# Nanobody substitutions against a Post-SET domain-containing protein

The target is a Post-SET domain-containing protein from Actinomycetota, possibly a single domain of it.

Target sequence: MGAREERLGANEALFREVNEHVAEVAEQFIAGESPMEFSCECGDGACVEKIAMTVDEYEAVRAKATQFAVVPGHEVPDIERVVERHPNYLVIEKQDPDAEEVARETDPRT

Starting nanobody: QVQLVESGGGSVQAGGSLRLSCAASGKTDNIAVYGWFRQAPGKEREGVAALVVVIDQTYYADSVKGRFTVSLDNAKNTVYLQMNSLKPEDTALYYCAAKIFRGGGGRIGKDWDYWGQGTQVTVSA

Folding the sequences together gives this model.
């Protein structure tokens, strides 16, 4: 596994765990299905961008270990592809075998 | 491990303000979320406000939104709850809580890992 793929995957896993906490906070503290601020789940460890999503929208992304939600322009085309386009975020899916492995190994749902 | 100690509770008239503090000590760099909860007599404990540390993002129960503000002073490892426009319905024992970062691959549950002892807030009409 390449060092780049490990670094990108570690950053994405960090932001994904952050977003699991956001989703849990929403379920415990917030009534209703209003959009909330989630972290961009890109591979850039310095990323501070946020994505407005409902919990249901976020849960749809989380249903697959190899999918992530990112701000448009934050995707890495050589190791992932865009599977959904929304006005304020993209859903990307890892295509590189090393990137897929990191995404599955760090999946907070399994 | 983490210890949480609340302070700043007291009595105030409706319309007044209070600022609660929660000093965190121990292994605080692992804290992912700070939360404020409250429990009124005869009621279940309810979430009031939360702060997700990494993204510095705050969330509020509808009953306090616009009146309460949660903030974190990283240098002091202290989280605050500024409570404005207080109502008698805000009377409760207020708790600070923390969830720790699991580091991926593990399940994020509903349970909070650490709790403070609570500080009483009483709002008179």
């Amino acid at each position: 596994m390449g060092a780049r793929e490990e670094r990108l995957g570690a950053n994405e896993a960090l932001f994904r765990e952050v977003n699991e906490h956001v989703a849990e906070v929403a379920e415990q503290f917030i009534a209703g299905e209003s959009p909330m601020e989630f972290s961009c789940e890109c591979g850039d460890g310095a990323c501070v961008e946020k994505i407005a999503m409902t919990v249901d929208e976020y849960e749809a992304v989380r249903a697959k270990a190899t999918q992530f939600a990112v701000v448009p322009g934050h995707e890495v085309p050589d190791i992932e592809r865009v599977v959904e386009r929304h006005p304020n975020y993209l859903v990307i899916e890892k295509q590189d075998p090393d990137a897929e492995e990191v995404a599955r190994e760090t999946d907070p749902r399994t | 491990q983490v210890q949480l100690v609340e302070s700043g509770g007291g009595s105030v008239q409706a319309g007044g303000s209070l600022r609660l503090s929660c000093a965190a000590s121990g292994k605080t760099d692992n804290i992912a979320v700070y939360g404020w909860f409250r429990q009124a007599p005869g009621k279940e404990r309810e979430g009031v406000a939360a702060l997700v540390v990494v993204i510095d993002q705050t969330y509020y129960a509808d009953s306090v939104k616009g009146r309460f503000t949660v903030s974190l002073d990283n240098a002091k490892n202290t989280v605050y709850l500024q409570m404005n426009s207080l109502k008698p319905e805000d009377t409760a024992l207020y708790y600070c809580a923390a969830k720790i970062f699991r580091g991926g691959g593990g399940r994020i549950g509903k349970d909070w890992d650490y709790w403070g002892q609570g500080t009483q807030v009483t709002v008179s009409a």

All structures and outcomes here are computed predictions; none comes from an assay.

## Tyr59Thr/Phe101His

The binder's Tyr59, in CDR2, lies against target Val22, Val25, Ile30 and Met36 and hydrogen-bonds to the Glu37 backbone. Its Phe101, in CDR3, covers target Leu14, Glu17 and Val18.

Replacing both is computed to be neutral, so the starting design remains the baseline. Thr59 keeps only Val25 and Ile30, and His101 just grazes Glu17. Binder Gln57 takes over the bond to the Glu37 backbone, which may partly offset the lost packing.

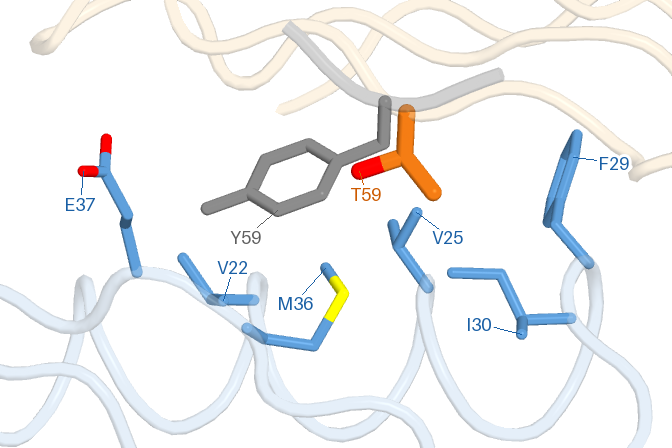
Tyr59Thr with target Val22, Val25, Ile30, Met36 and Glu37, showing the old side chain in gray, the new one in orange and target residues in blue. Each close-up shows one of several predicted models, with close polar atoms joined by dashes; the text counts only contacts that most of the models share.

## Ala32Ser/Arg107Tyr

Ala32 in CDR1 rests against target His21, while Arg107 in CDR3 only brushes target Pro108 and Arg109.

The calculation shows no clear change, and neither substitution is kept. Ser32 hydrogen-bonds to His21 and Tyr107 leans on Arg109. Binder Ile108 gains target Pro108 but leaves His21, and binder Ile55 leaves target Val18, so gains and losses plausibly cancel.

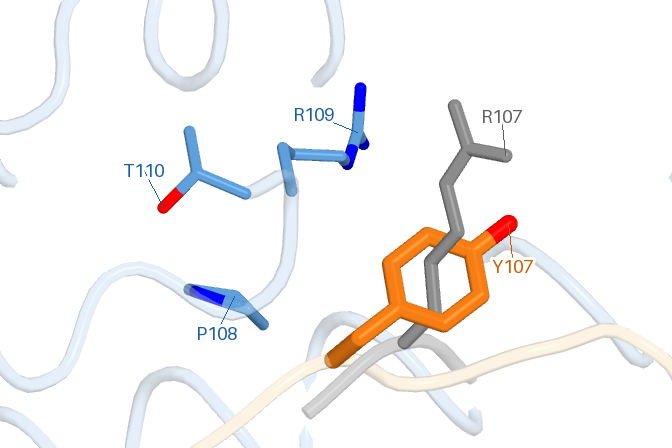
Arg107Tyr beside target Pro108, Arg109 and Thr110.

## Val54Lys/Tyr59Arg

Two CDR2 residues become positively charged: Val54, which contacts target Val18, and Tyr59, which spans the target patch around Val22 and Val25.

The variant is computed to be unfavorable. It cannot be placed reliably on the target, so its contacts are unknown. The cost of burying charges against nonpolar side chains is a likely cause.

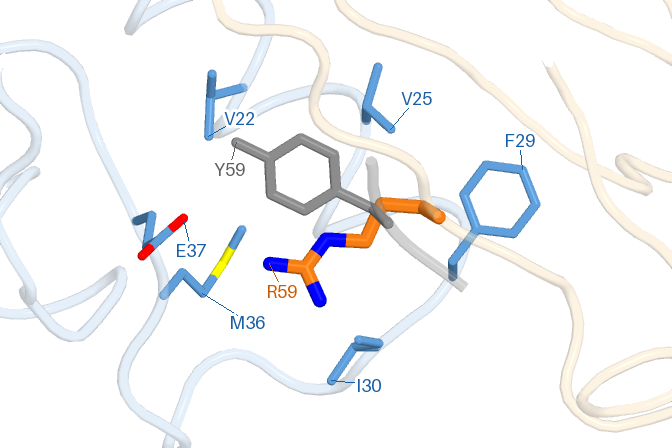
Tyr59Arg with target Val22, Val25, Ile30 and Met36.

## Ile55Val/Asp56Gly

In CDR2, Ile55 touches target Val18 and hydrogen-bonds through its backbone to target Lys50, which the binder's Asp56 scarcely reaches.

This pair is a predicted loss, with no dependable model of the complex. A shorter side chain, a missing negative charge near Lys50 or a looser loop could each contribute.

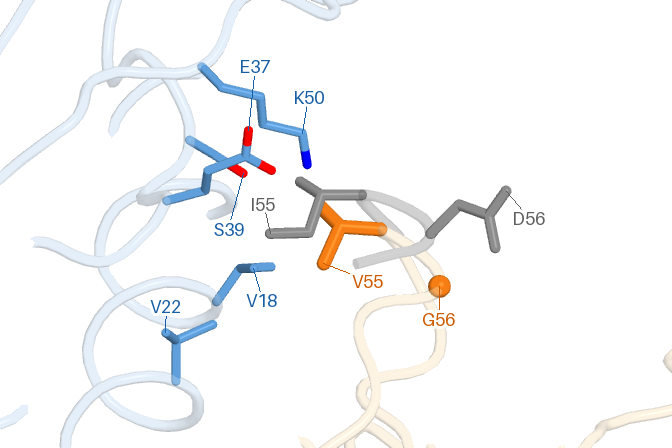
Ile55Val/Asp56Gly with target Val18, Ser39 and Lys50.

## Ala32Val/Gly106Pro

The binder's Ala32 sits against target His21, and its Gly106, in CDR3, makes marginal contact with target Pro108.

The calculation disfavors the variant and leaves its placement uncertain. Valine may crowd His21, or proline may restrict the loop backbone; there are no trustworthy contacts to distinguish these possibilities.

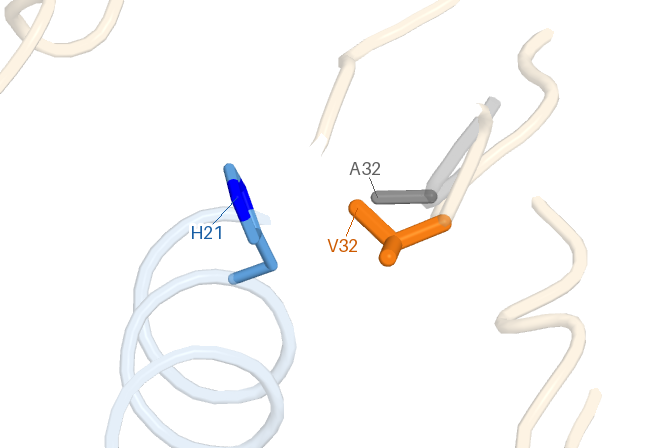
Ala32Val next to target His21.

## Gly104Ala/Arg107His

Both positions are in CDR3. The Gly104 backbone hydrogen-bonds to target Glu17, and Arg107 skims target Pro108 and Arg109.

The prediction is essentially unchanged, and the baseline stands. Ala104 trades the Glu17 bond for packing against target Thr106, perhaps an even exchange, while His107 stays at the fringe of Pro108.

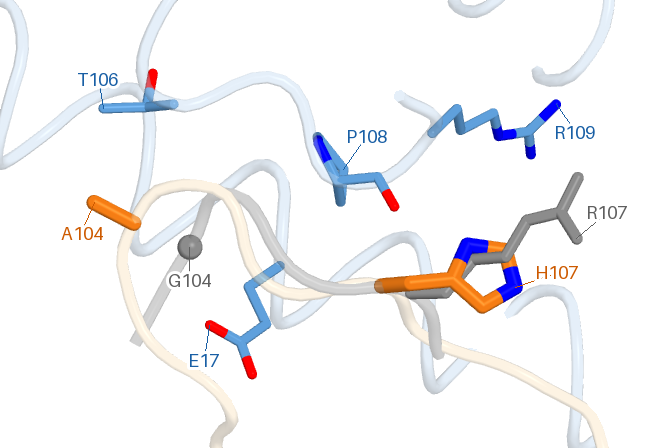
Gly104Ala/Arg107His with target Glu17, Thr106, Pro108 and Arg109.

## Gln57Asn/Gly106Thr

Gln57 in CDR2 lies along target Glu37 and hydrogen-bonds to target Lys50. Gly106 in CDR3 has only its light contact with target Pro108.

The pair is a predicted gain and becomes the baseline. Asn57 hydrogen-bonds to both Glu37 and Lys50 and also packs against Lys50. Binder Thr106 only brushes target Asp107 and Pro108, but neighboring Arg107 gains a hydrogen bond to the target's Arg109 backbone. The shorter amide may fit better, and threonine may steady CDR3; their contributions cannot be separated.

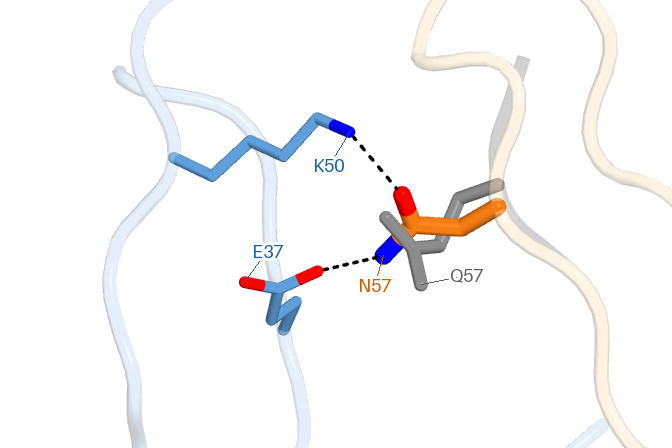
Gln57Asn with target Glu37 and Lys50.

## Gly103Arg/Thr106Leu

In CDR3, Gly103 makes a backbone hydrogen bond to target Glu17, and the newly adopted Thr106 sits loosely by target Asp107 and Pro108.

The result is a large predicted loss. Leu106 now contacts target Glu20 and Glu24, and binder Lys99 forms a salt bridge with Glu24. However, binder residues 102 and 103 lose their bonds to Glu17, Gly105 its bond to target Thr106, and Arg107 its bond to target Arg109. The loop appears to rearrange at the expense of its hydrogen-bond network.

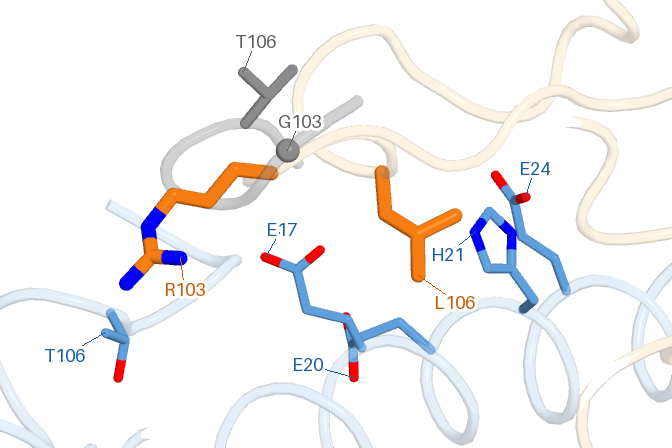
Gly103Arg/Thr106Leu with target Glu17, Glu20, Glu24 and Thr106, the old binder overlaid on the new pose.

## Val52Ile/Gly103Ala

Each residue grows by one carbon: Val52 in CDR2, which touches target Val22, and Gly103 in CDR3, which bonds to target Glu17.

This variant is disfavored by the calculation. Ile52 adds contact with target His21, but Ala103 loses the Glu17 bond. Binder Phe101 leaves target Val18, and binder Gly105 loses its bond to target Thr106. Either added bulk could be nudging CDR3 out of place.

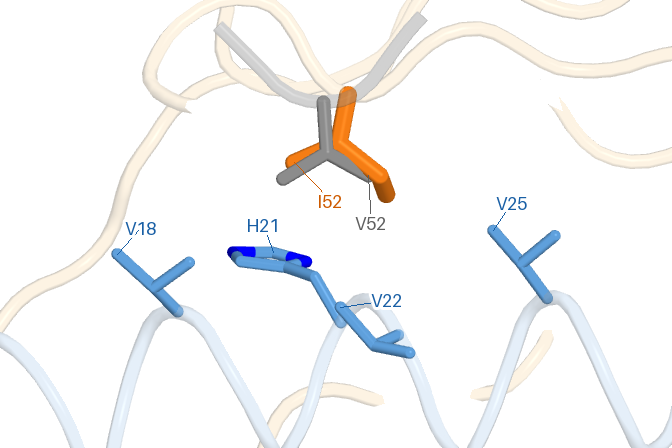
Val52Ile among target Val18, His21, Val22 and Val25.

## Val33Leu/Arg107Glu

Val33 in CDR1 contacts target His21. Binder Arg107 shares a backbone hydrogen bond with target Pro108 and, despite their like charges, lies against target Arg109 and bonds to its backbone.

The pair is computed to be strongly unfavorable. Leu33 adds target Val25, but Glu107 retains only a faint contact with Pro108. Losing arginine's contacts probably outweighs any benefit of an opposite charge, though leucine may share the blame.

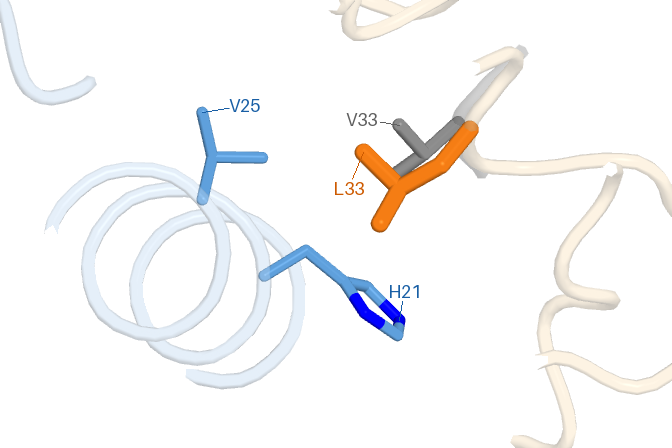
Val33Leu with target His21 and Val25.

## Val52Thr/Val54Leu

These CDR2 valines face a target helix, Val52 meeting its Val22 and Val54 its Val18.

The calculation favors the variant, and both substitutions join the baseline. Leu54 reaches target Leu14 and Phe15 as well as Val18, while Thr52 makes little contact. Binder Trp112 gains target Val25. Elsewhere, the bonds from binder Ile55 to target Lys50 and from binder Asn57 to target Glu37 disappear, and Tyr59 leaves target Ile30. Leucine's wider nonpolar coverage plausibly outweighs these losses, although this pair does not isolate it.

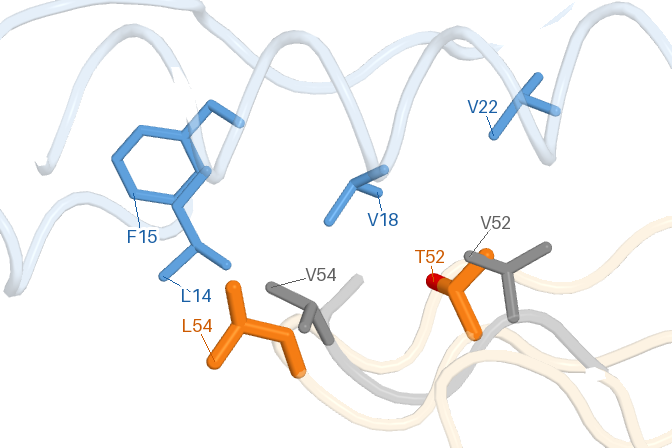
Val52Thr/Val54Leu with target Leu14, Phe15, Val18 and Val22.

## Gly104Ser/Arg107Glu

In this baseline, binder Gly104 only grazes target Glu17 and Thr106. Binder Arg107 keeps its backbone bond with target Pro108 and its packing against Arg109.

A predicted loss follows. Ser104 settles against target Thr106, while Glu107 gives up both of arginine's interactions. A second loss involving glutamate suggests that it suits position 107 poorly, though it is never tested alone.

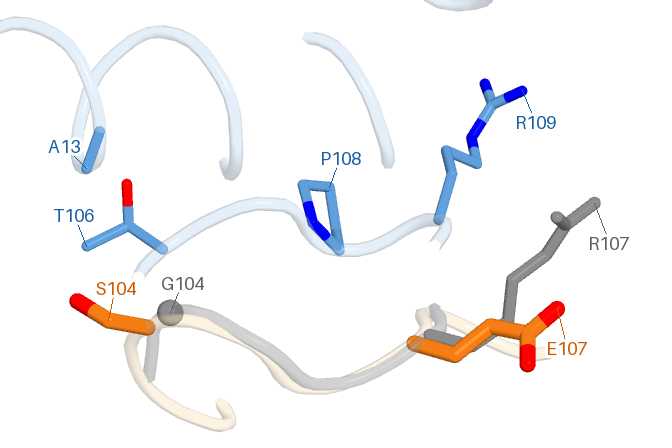
Gly104Ser/Arg107Glu with target Thr106, Pro108 and Arg109.

## Leu54Val/Gly104Asp

Binder Leu54, which covers target Leu14, Phe15 and Val18, reverts to valine. Binder Gly104, at the edge of target Glu17 and Thr106, becomes acidic.

The calculation strongly disfavors this combination. Val54 reaches only Val18, and Asp104 finds no stable partner. Binder Gly105 loses its bond to target Thr106, and binder Trp112 leaves target Phe29. Reduced packing and repulsion between Asp104 and Glu17 are both plausible causes.

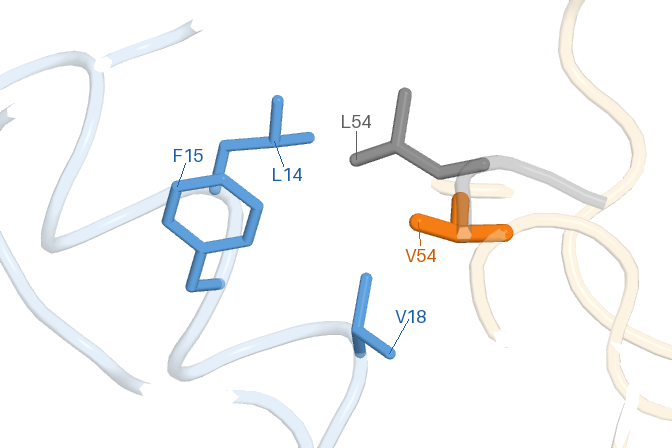
Leu54Val with target Leu14, Phe15 and Val18.

## Gly103Asn/Gly105Arg

Both CDR3 glycines make backbone hydrogen bonds, Gly103 to target Glu17 and Gly105 to the backbone of target Thr106.

Replacing them is computed to be unfavorable. Asn103 preserves the Glu17 bond and binder Gly104 adds another, but Arg105 has no lasting contact with the target. The missing bond at position 105 is the likeliest explanation.

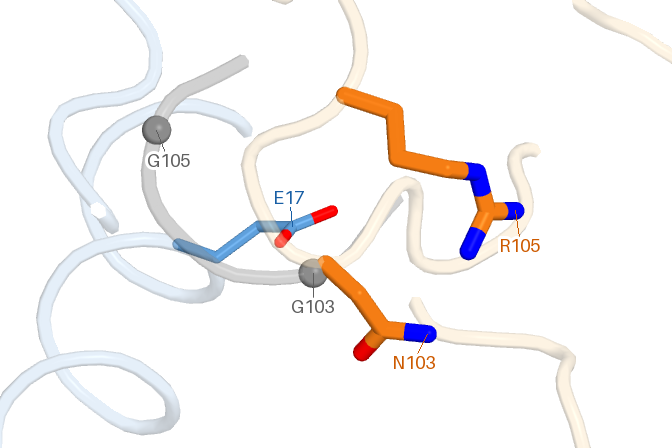
Gly103Asn/Gly105Arg with target Glu17, the old binder overlaid on the new pose.

## Gly105Asn/Thr106Ser

Binder Gly105 pairs with the backbone of target Thr106, while the binder's own Thr106 lightly touches target Asp107 and Pro108.

This variant is a predicted loss. Asn105 merely skirts target residues 105 to 107, and Ser106 stays marginal. Binder Gly104 again bonds to target Glu17 without making up the difference. Glycine at 105 may permit a close backbone approach that neither replacement reproduces.

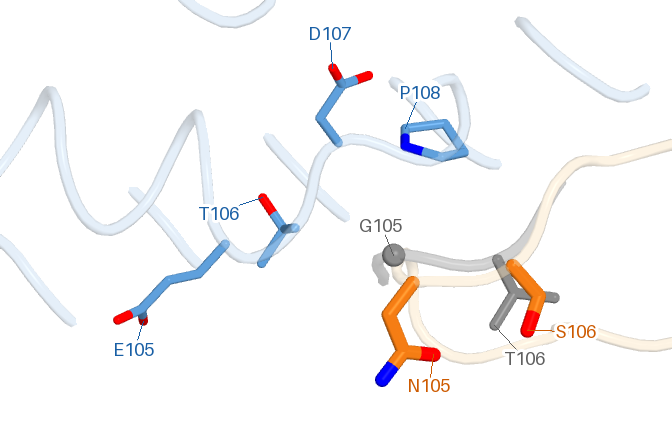
Gly105Asn/Thr106Ser with target Glu105, Thr106, Asp107 and Pro108.

## Asn57Trp/Arg102His

Asn57 in CDR2 both packs against and hydrogen-bonds to target Lys50. Arg102 in CDR3 bonds through its backbone to target Glu17.

The predicted loss is large, and no reliable arrangement of the complex emerges. Tryptophan may be too bulky for the polar site at 57, but an effect of His102 cannot be excluded.

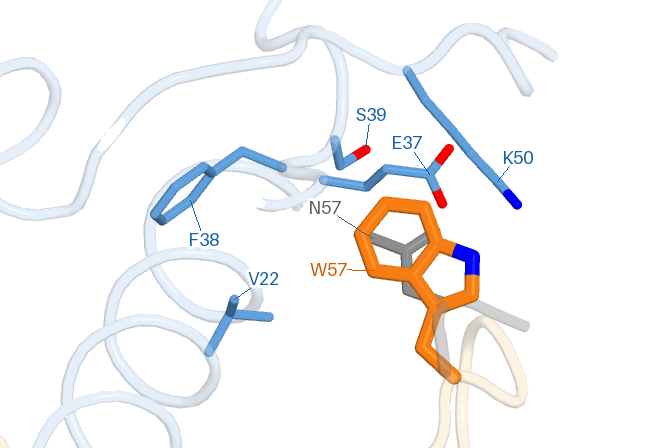
Asn57Trp with target Glu37, Phe38, Ser39 and Lys50.

## Asn57Gly/Arg107Val

Binder Asn57 holds target Lys50, and binder Arg107 engages target Pro108 and Arg109.

Shrinking both is computed to be strongly unfavorable. Gly57 and Val107 make only glancing contacts, although binder Ile55 regains target Val18 and its backbone bond to Lys50. Weakening attachments in both CDR2 and CDR3 probably accounts for the result.

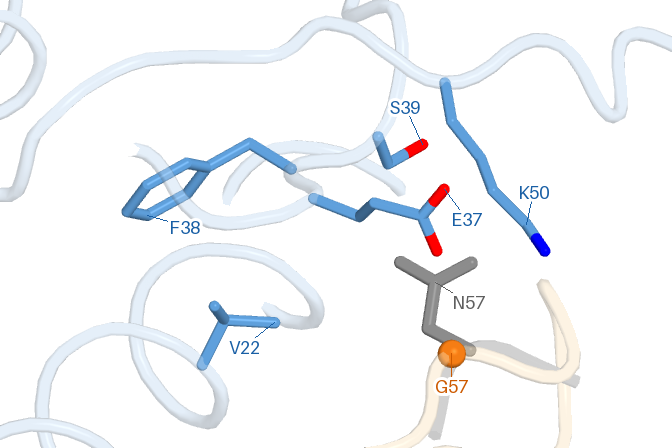
Asn57Gly with target Glu37, Phe38, Ser39 and Lys50.

## Val52Thr/Val54Leu/Gln57Asn/Gly106Thr

The best design carries these four substitutions. It is a large predicted gain over the start, and its interface is modelled with moderate confidence.

Final nanobody: QVQLVESGGGSVQAGGSLRLSCAASGKTDNIAVYGWFRQAPGKEREGVAALTVLIDNTYYADSVKGRFTVSLDNAKNTVYLQMNSLKPEDTALYYCAAKIFRGGGTRIGKDWDYWGQGTQVTVSA

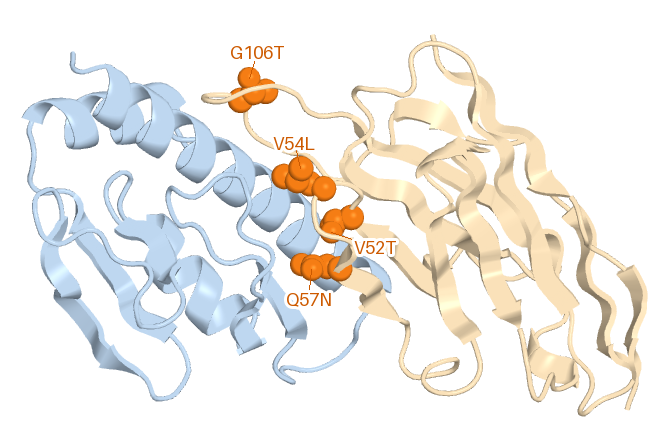
The final complex, with the target in pale blue, the binder in pale orange and side chains that differ from the start as orange spheres.

The predictions favor nonpolar coverage of the target's helical face from Leu14 to Phe29. Binder Leu54 and Phe101 cover the Leu14 and Val18 end, while binder Ala32, Val33, Lys99 and Ile108 surround target His21. Binder Tyr59 covers target Val22 and Val25, and binder Phe37, Ala50 and Trp112 meet target Phe29. Leucine appears preferable to valine at 54, whereas Tyr59 and Phe101 can together become threonine and histidine with little change.

Around this core, the calculations favor a small amide at binder position 57, beside target Lys50. They also favor a CDR3 whose backbone bonds to target Glu17, Thr106 and Pro108, with glycines at binder 103 and 105, threonine at 106 and arginine at 107.

Because substitutions come in pairs, individual warnings remain inferences. The predictions argue against positive charges at binder 54 and 59, tryptophan or glycine at 57, acidic residues at 104 or 107, proline or leucine at 106, and added bulk that gains side-chain contacts at the cost of CDR3's backbone hydrogen bonds.